The target is the cytosolic fatty-acid binding proteins domain-containing protein from Branchiostoma.

Target sequence: MSITDINGSWKVSGHENFEAFLKEAGIPQEHWEHMKTGSAKYTVTQDGDSVTLVEADTDGAHTATNTFKLGQEFDKKGIDGKTRKATITFSGGVLTITVPDMGNGKKGVFTKQPSGDTMTEVRPHQITMIYNKVQYPLANYSPSITVLISP

Starting minibinder: SEEEEEEEDDRLLLTVLGLLLEYVETGEFDAEAFRSIAEEIKNPKKRRAVERLIERLEAIEAAEEAAQ

Co-folded model of the target and the binder:
């Protein structure tokens, strides 16, 4: 298994604990299906000890590029435009992103594990997202605030 | 006008949903960002709905902190 196994475009095809979280947060059910929709694009390249990761939503509206060494803390720019201290490791086929302070003193841990054309992502709140690899972005089905607000 | 207030309130609700999506994706809860938006919402029912959302998210965060 190689860190480049995460490369490609991915669309959410399943989830675990997501609806339980949305219910606990009191989010109205009319938003659930849209909030469970998602896509991601990753491009990982290596040059010696340096790893470059490009993250994007699949319609390219938001992107982030980071260059780092595995296991060494760095200032990571998220797709949300925020910069946080992070350490990224890769072990046993699992890419782990550890953020010591998500901005409230709370640690964030994210895992991404590709297996062929499927990828499993574990987020905070024990939310698991399951993705299938796609050949091209699924335009007009990416999460959009305008779609969530429109009647 | 009433129409202008509803349009601005809808834009503010759009921002709230964006903050919520970021929270679900990252786990970062920025309570002050949510509160800032809630304070600008003119419709009292919509403002109170956002305030209740904030209260629920704070309860989730507190429960997770206690479990660490």
């Amino acid at each position: 298994m190689s860190i480049t196994d995460i490369n490609g475009s991915w669309k959410v095809s399943g989830h675990e604990n997501f609806e339980a979280f949305l219910k606990e947060a009191g989010i109205p059910q009319e938003h659930w299906e849209h909030m469970k929709t998602g896509s991601a694009k990753y491009t990982v390249t290596q040059d010696g000890d340096s790893v470059t990761l490009v993250e994007a939503d699949t319609d390219g509206a938001h992107t982030a590029t980071n260059t780092f060494k595995l296991g060494q803390e760095f200032d990571k720019k998220g797709i949300d435009g925020k910069t946080r201290k992070a350490t990224i490791t890769f072990s046993g086929g699992v890419l782990t992103i550890t953020v010591p302070d998500m901005g409230n003193g709370k640690k964030g841990v994210f895992t991404k594990q590709p297996s062929g054309d499927t990828m499993t992502e574990v987020r905070p709140h024990q939310i698991t997202m399951i993705y299938n690899k796609v050949q091209y972005p699924l335009a007009n089905y990416s999460p959009s605030i305008t779609v969530l607000i429109s009647p | 006008s009433e129409e202008e207030e509803e349009e601005e309130d809808d834009r503010l609700l759009l921002t709230v949903l964006g903050l919520l999506l970021e929270y679900v994706e990252t786990g970062e809860f920025d309570a002050e960002a949510f509160r800032s938006i809630a304070e600008e919402i003119k419709n009292p029912k919509k403002r109170r709905a956002v305030e209740r959302l904030i209260e629920r998210l704070e309860a989730i965060e507190a429960a997770e902190e206690a479990a660490q």

Every structure and binding outcome here is a computed prediction, not a measurement.

Q: The binder's E28, in a loop, forms salt bridges with the target's K82 and R84 and rests against M102, but lies near the like-charged D80. Gain, loss or no change from E28->I?

A: Essentially no change is predicted, so the starting design remains the running best. Isoleucine lies against the target's R84 and M102. Relief from the repulsion with D80, together with nonpolar contact, may offset the lost salt bridges.

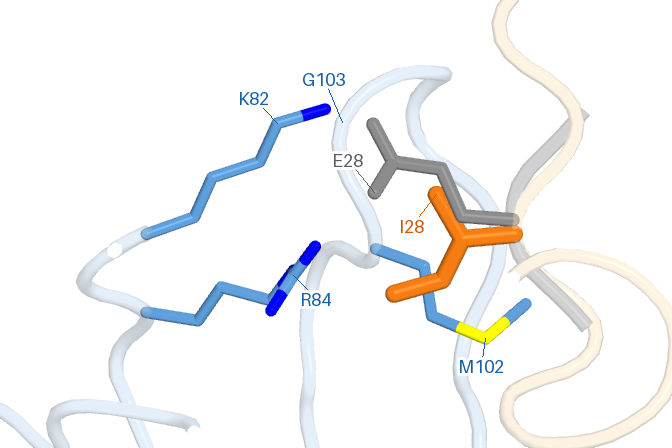
E28->I, with the old side chain in gray, the new one in orange and target residues K82, R84, M102 and G103 in blue. Dashes in these pictures mark polar contacts in a single prediction; the text counts only contacts that most of the models share.

Q: In helix 3, the binder's I60 sits against the target's F21, E24 and A25. Can you tell whether I60->M damages the interface?

A: No, it is predicted to benefit binding, and this mutant becomes the running best. Methionine touches the same residues, while new contacts appear elsewhere: binder L20 with target F21, binder V24 with target I127, and binder L53 with target A25. A flexible, unbranched side chain may let both helices settle more snugly.

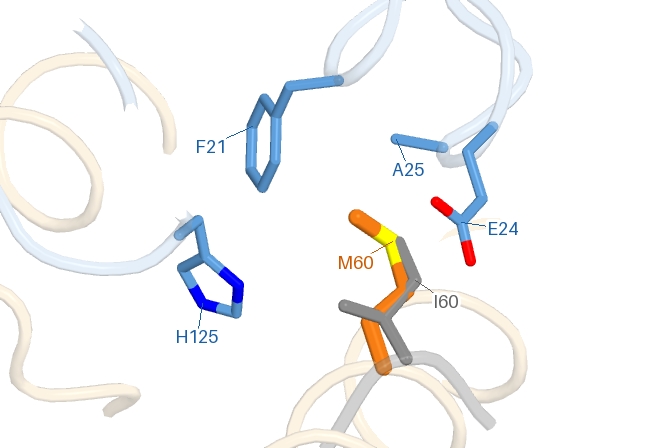
I60->M beside target residues F21, E24, A25 and H125.

Q: The binder's loop residue G27 grazes the target's M102, F110 and P124, and binder D30, also in a loop, grazes target K82. Binder E61, in helix 3, hydrogen-bonds to the target's N104 and H125 and forms a salt bridge with K106. Does the mutant with G27->W, D30->W and E61->W bind more tightly than the running best?

A: No; predicted binding is far weaker, and all three are dropped. The mutant cannot be placed reliably on the target, so its contacts are unknown. Added bulk, lost loop flexibility and lost polar bonds could each contribute.

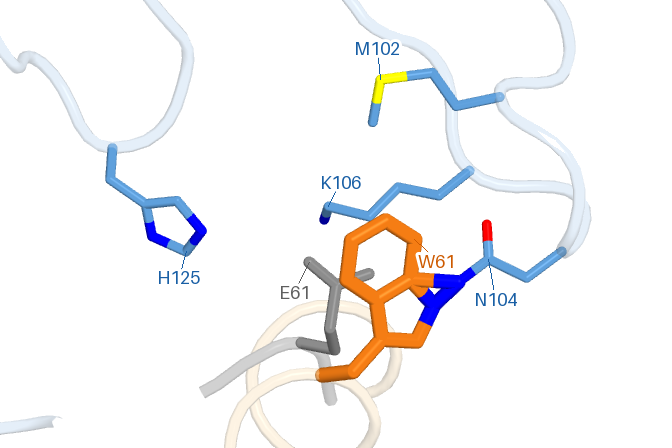
E61->W with target residues M102, N104, K106 and H125.

Q: In helix 1, the binder's L20 contacts the target's F21, I27 and M35. Does L20->V bring about stronger binding than that of the running best?

A: Yes, stronger binding is predicted, and V20 is carried forward alongside M60. Valine keeps only the contact with the target's M35, so the contacts alone do not explain the gain. Perhaps a smaller side chain fits this spot with less strain.

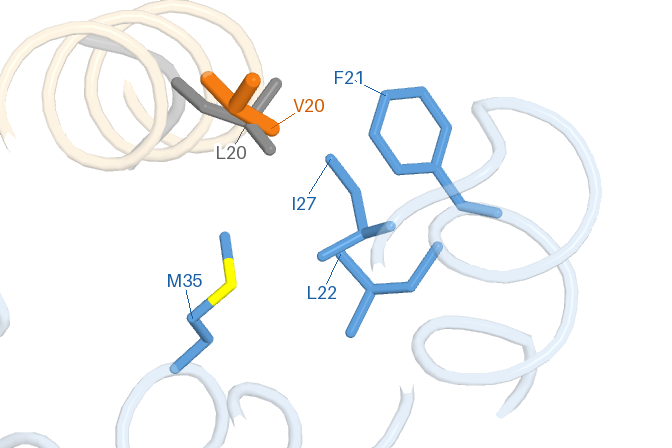
L20->V among target residues F21, L22, I27 and M35.

Q: Return to the binder's M60, lying against F21, E24 and A25 on a target helix. Gain, loss or no change from M60->H?

A: A large predicted loss, so methionine stays. Histidine still touches the target's F21 and hydrogen-bonds to E24 and H125, but leaves A25. The binder's Y23 also trades its hydrogen bond to target H125 for one involving backbone. The new polar bonds apparently cannot repay the cost of burying a polar ring in place of methionine.

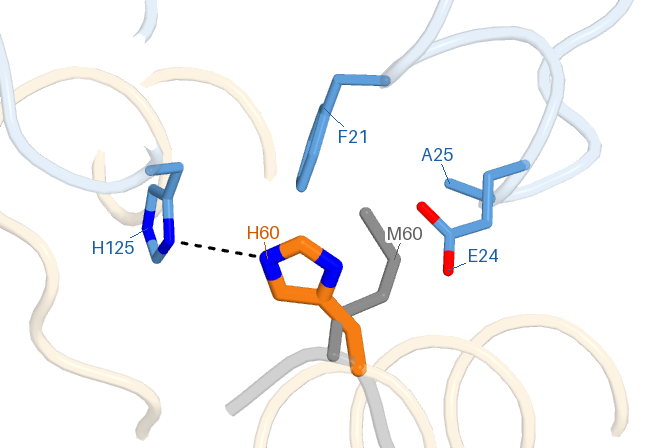
M60->H with target residues F21, E24, A25 and H125.

Q: The binder's L53, in helix 3, leans on the target's A25 and I27. Would you say that L53->I damages the interface?

A: No, predicted binding holds, though without a gain the running best keeps L53. Isoleucine retains the target's I27 and loses A25, which binder L57 picks up, while binder R56 hydrogen-bonds to the backbone of target E24. These shifts plausibly cancel.

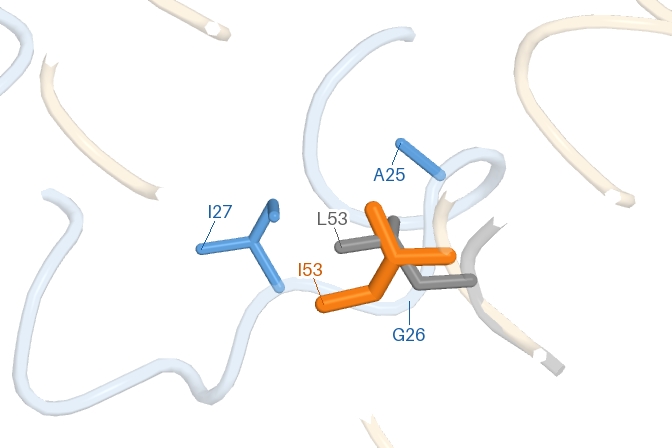
L53->I next to target residues A25, G26 and I27.

Q: Binder L14, in helix 1, touches target I149. Binder E28 pairs with the target's K82 and R84 and touches M102, and binder M60 covers the target's F21, E24 and A25. Do L14->Y, E28->T and M60->F together make a tighter binder than the running best?

A: No; computed binding is much weaker, and none is kept. Y14 has no lasting contact with the target, T28 only skims target M102, and F60 keeps the target's F21 and E24 but not A25. Contact thins at every site, so no single replacement can take the blame.

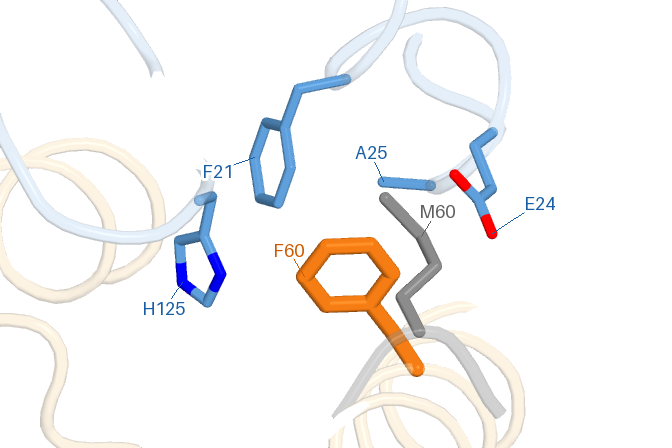
M60->F with target residues F21, E24, A25 and H125.

Q: In helix 1, binder V24 nestles against the target's F18, F21 and I127, and binder E25 touches target R123 near the like-charged D57. Binder E28 still meets the target's K82, R84 and M102. Do V24->I, E25->R and E28->V bring about stronger binding?

A: Yes, modelled binding strengthens, and all three enter the running best. I24 keeps valine's partners, R25 lightly brushes the target's F110, R123 and P124, and V28 keeps only target M102. Fuller hydrophobic packing and the removal of negative charges near the target's D57 and D80 may help, but their shares cannot be separated.

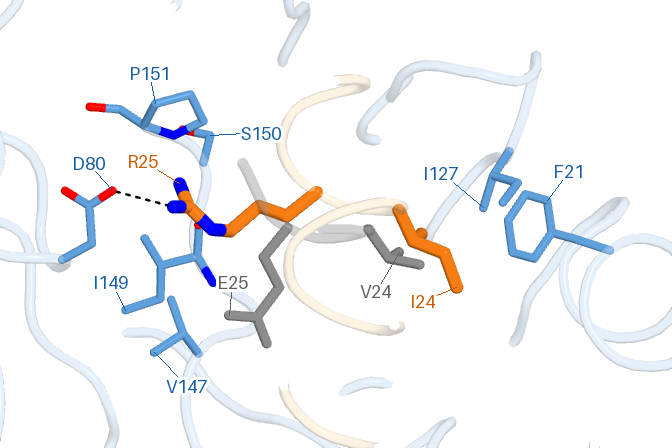
V24->I and E25->R with target residues F21, D80, I127, V147, I149, S150 and P151.

Q: The binder's loop now rests V28 on the target's M102. Gain, loss or no change from V28->W?

A: A predicted loss, and valine stays. Tryptophan leaves the target's M102 for K82, G103 and N104. The ring is probably too large for the place that glutamate, isoleucine and valine can each occupy.

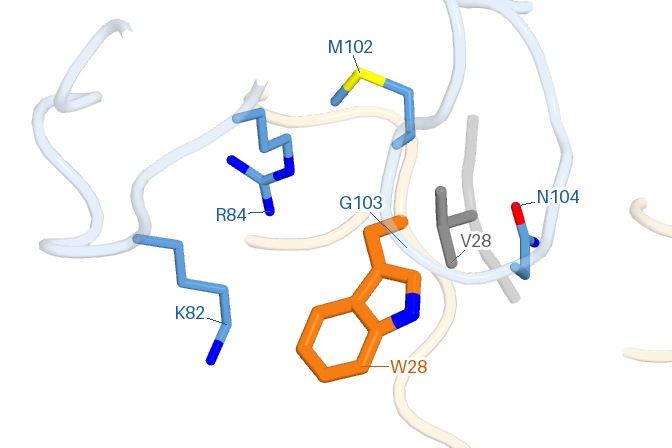
V28->W near target residues K82, R84, M102, G103 and N104.

Q: In helix 3, the binder's L57 meets the ring of the target's F21. Can you tell whether L57->H harms the interface?

A: Yes, binding is expected to suffer badly, so L57 remains. Histidine finds no steady partner on the target. Binder L17, I24 and L53 lose target I27, I127 and A25 respectively, although binder V20 gains target I27 and binder I24 gains target L22. A polar ring here seems to unsettle the surrounding hydrophobic cluster.

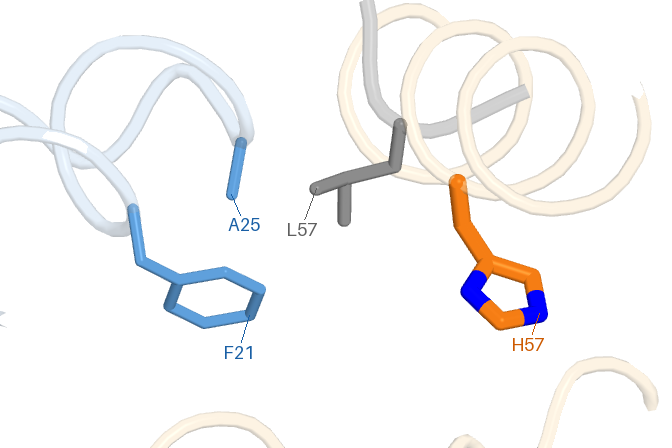
L57->H with target residues F21 and A25.

Q: The binder's T26, in helix 1, lies against the target's M102. Does the T26->S mutant bind more tightly than the running best?

A: No; predicted binding is weaker, and threonine is retained. Serine only grazes the target's M102 and F110. Farther off, binder L14 gains target I149 and binder L17 loses target M35. The methyl group that serine lacks likely supplies useful packing against M102.

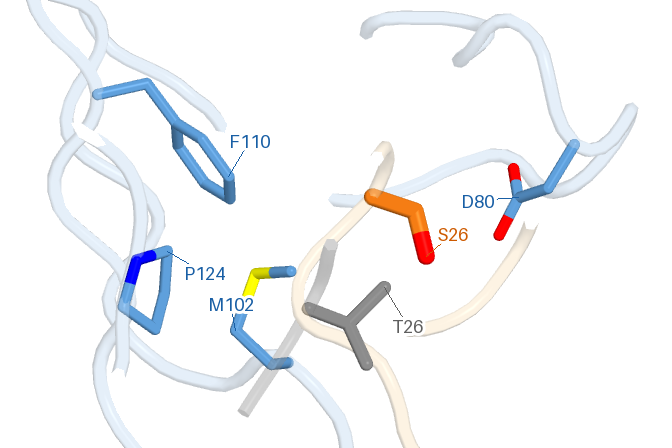
T26->S beside target residues D80, M102, F110 and P124.

Q: The binder's R25 makes only glancing contact with the target's F110, R123 and P124. Does R25->F bring about stronger binding?

A: No, computed binding weakens, and R25 stays. Yet phenylalanine contacts the target's F18, R123 and M129 and makes a backbone hydrogen bond to R123, while binder L21 and E22 reach target I149. These added contacts do not explain the loss, a reminder that touching more need not mean fitting better.

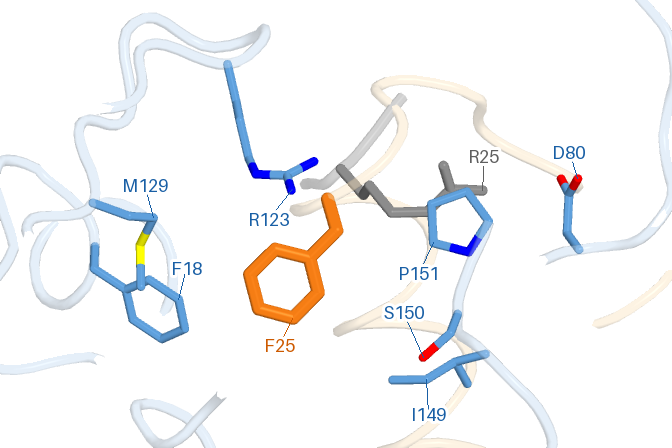
R25->F with target residues F18, D80, R123, M129, I149, S150 and P151.

Q: In helix 1, the binder's L21 touches the target's M35 and I145. Gain, loss or no change from L21->W?

A: A large loss is predicted, and leucine keeps its place. Tryptophan retains the target's I145 but exchanges M35 for F18. Both side chains are hydrophobic, so the likely trouble is shape: a broad, rigid ring cannot sit as leucine does.

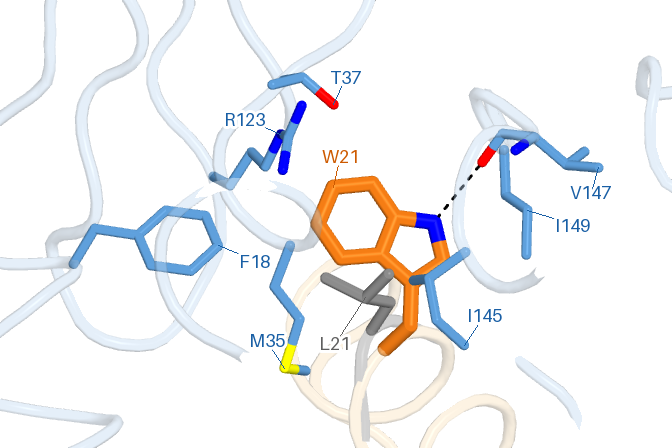
L21->W among target residues F18, M35, T37, R123, I145, V147 and I149.

Q: Consider again the binder's R25, just within reach of the target's F110, R123 and P124. Would you expect R25->L to damage the interface?

A: Yes, predicted binding suffers, and the mutant is set aside. Leucine contacts the target's R123, T146 and I149, with a backbone hydrogen bond to R123. Binder L21 gains target F18, and binder E22 gains target I149 and a salt bridge with target K82. As with phenylalanine, the richer contacts leave the outcome unexplained.

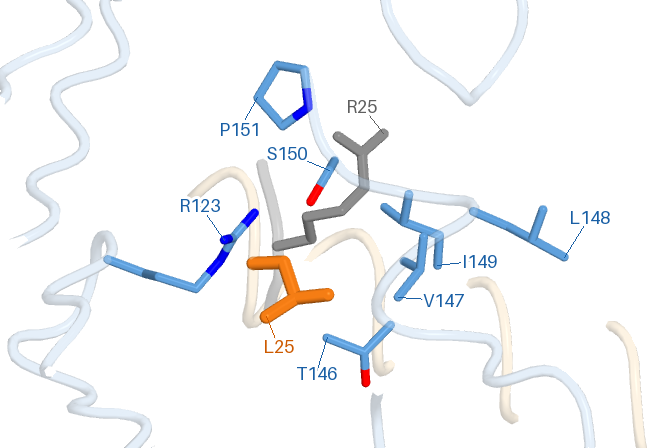
R25->L with target residues R123 and T146 through P151.

Q: Binder I24 sits against the target's F18, F21 and I127, binder R25 skims the target's F110, R123 and P124, and binder L57 touches target F21. With I24->V, R25->Y and L57->M, does the mutant bind more tightly than the running best?

A: No; modelled binding is far weaker, and the running best stands. V24 keeps the same partners, Y25 lies against target R123, and M57 leaves target F21 for a faint contact with A25. Losing F21 echoes L57->H, and the ring at position 25 echoes R25->F, but this mutant isolates neither effect.

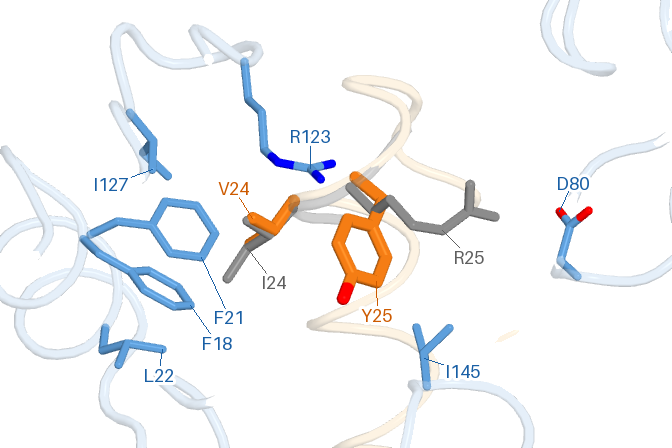
I24->V and R25->Y with target residues F18, F21, L22, D80, R123, I127 and I145.

Q: The binder's T26 still rests on the target's M102. Does T26->I bring about stronger binding?

A: No, binding is predicted to weaken, so T26 stays. Isoleucine contacts the target's D80 instead of M102, putting a nonpolar group against a charge. Serine also loosens the M102 contact, which suggests that threonine has the size and shape to maintain it.

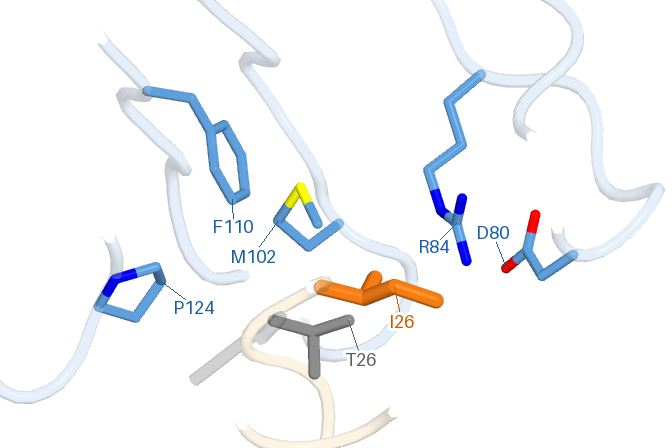
T26->I near target residues D80, R84, M102, F110 and P124.

Q: Go back to the binder's L21, in helix 1 against the target's M35 and I145. Gain, loss or no change from L21->P?

A: A predicted loss, and L21 is kept. Proline holds on to the target's M35 but no longer reaches I145. It also lacks the amide hydrogen used in helical hydrogen bonds, so it may strain the helix.

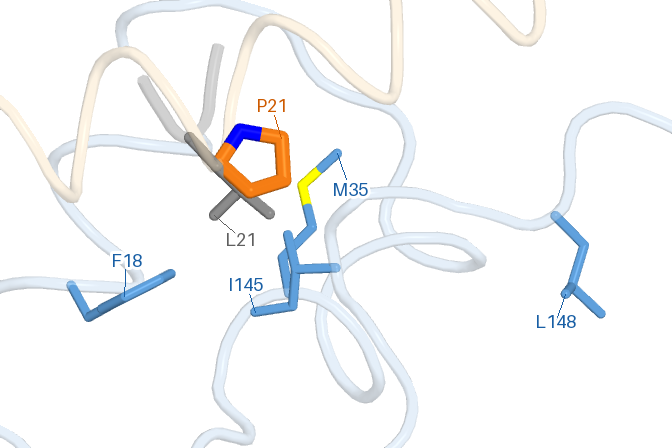
L21->P with target residues F18, M35, I145 and L148.

Q: The binder's R25 carries a positive charge and lightly touches the target's F110, R123 and P124. Can you tell whether R25->K damages the interface?

A: Yes, computed binding suffers, and arginine remains. Lysine makes only faint contact with the target's D57, F110 and R123. Charge alone is apparently not enough. Arginine's reach or its flat guanidinium group may matter, though the contacts do not show how.

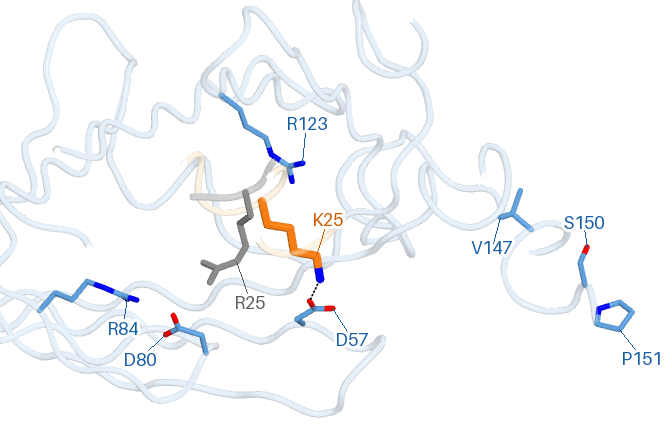
R25->K with target residues D57, D80, R84, R123, V147, S150 and P151.

The best design overall carries L20->V, V24->I, E25->R, E28->V and I60->M. It is predicted to bind far better than the start, with a confidently modelled interface.

Final sequence: SEEEEEEEDDRLLLTVLGLVLEYIRTGVFDAEAFRSIAEEIKNPKKRRAVERLIERLEAMEAAEEAAQ

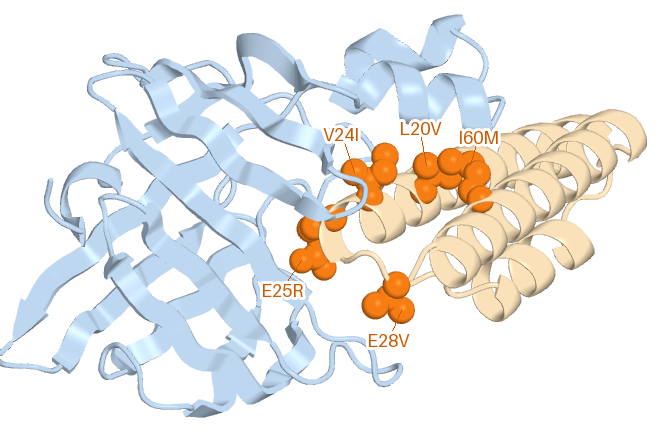
The whole final complex, with the target in pale blue, the binder in pale orange and the side chains that differ from the start as orange spheres.

For this target, the predictions favor a largely hydrophobic face of moderately sized side chains on helices 1 and 3. At its center, the binder's Y23, I24, L57 and M60 gather around the target's F21, with flexible methionine preferred at 60 and leucine at 57. The binder's L17, V20 and L21 cover the target's M35, with the smaller valine preferred at 20 and leucine at 21. Position 53 accepts leucine or isoleucine against the target's I27.

Beside the target's M102, the predictions favor threonine at binder position 26 and accept a compact nonpolar residue at 28, where the salt bridges appear dispensable. Arginine fares best at 25 despite its light contacts. The binder's E61 keeps a salt bridge with the target's K106, though its worth is never tested alone.

The predictions argue against histidine at binder positions 57 and 60, tryptophan at 21 and 28, proline at 21, serine or isoleucine at 26, and trading R25 for lysine or a hydrophobic side chain, even one that touches more of the target.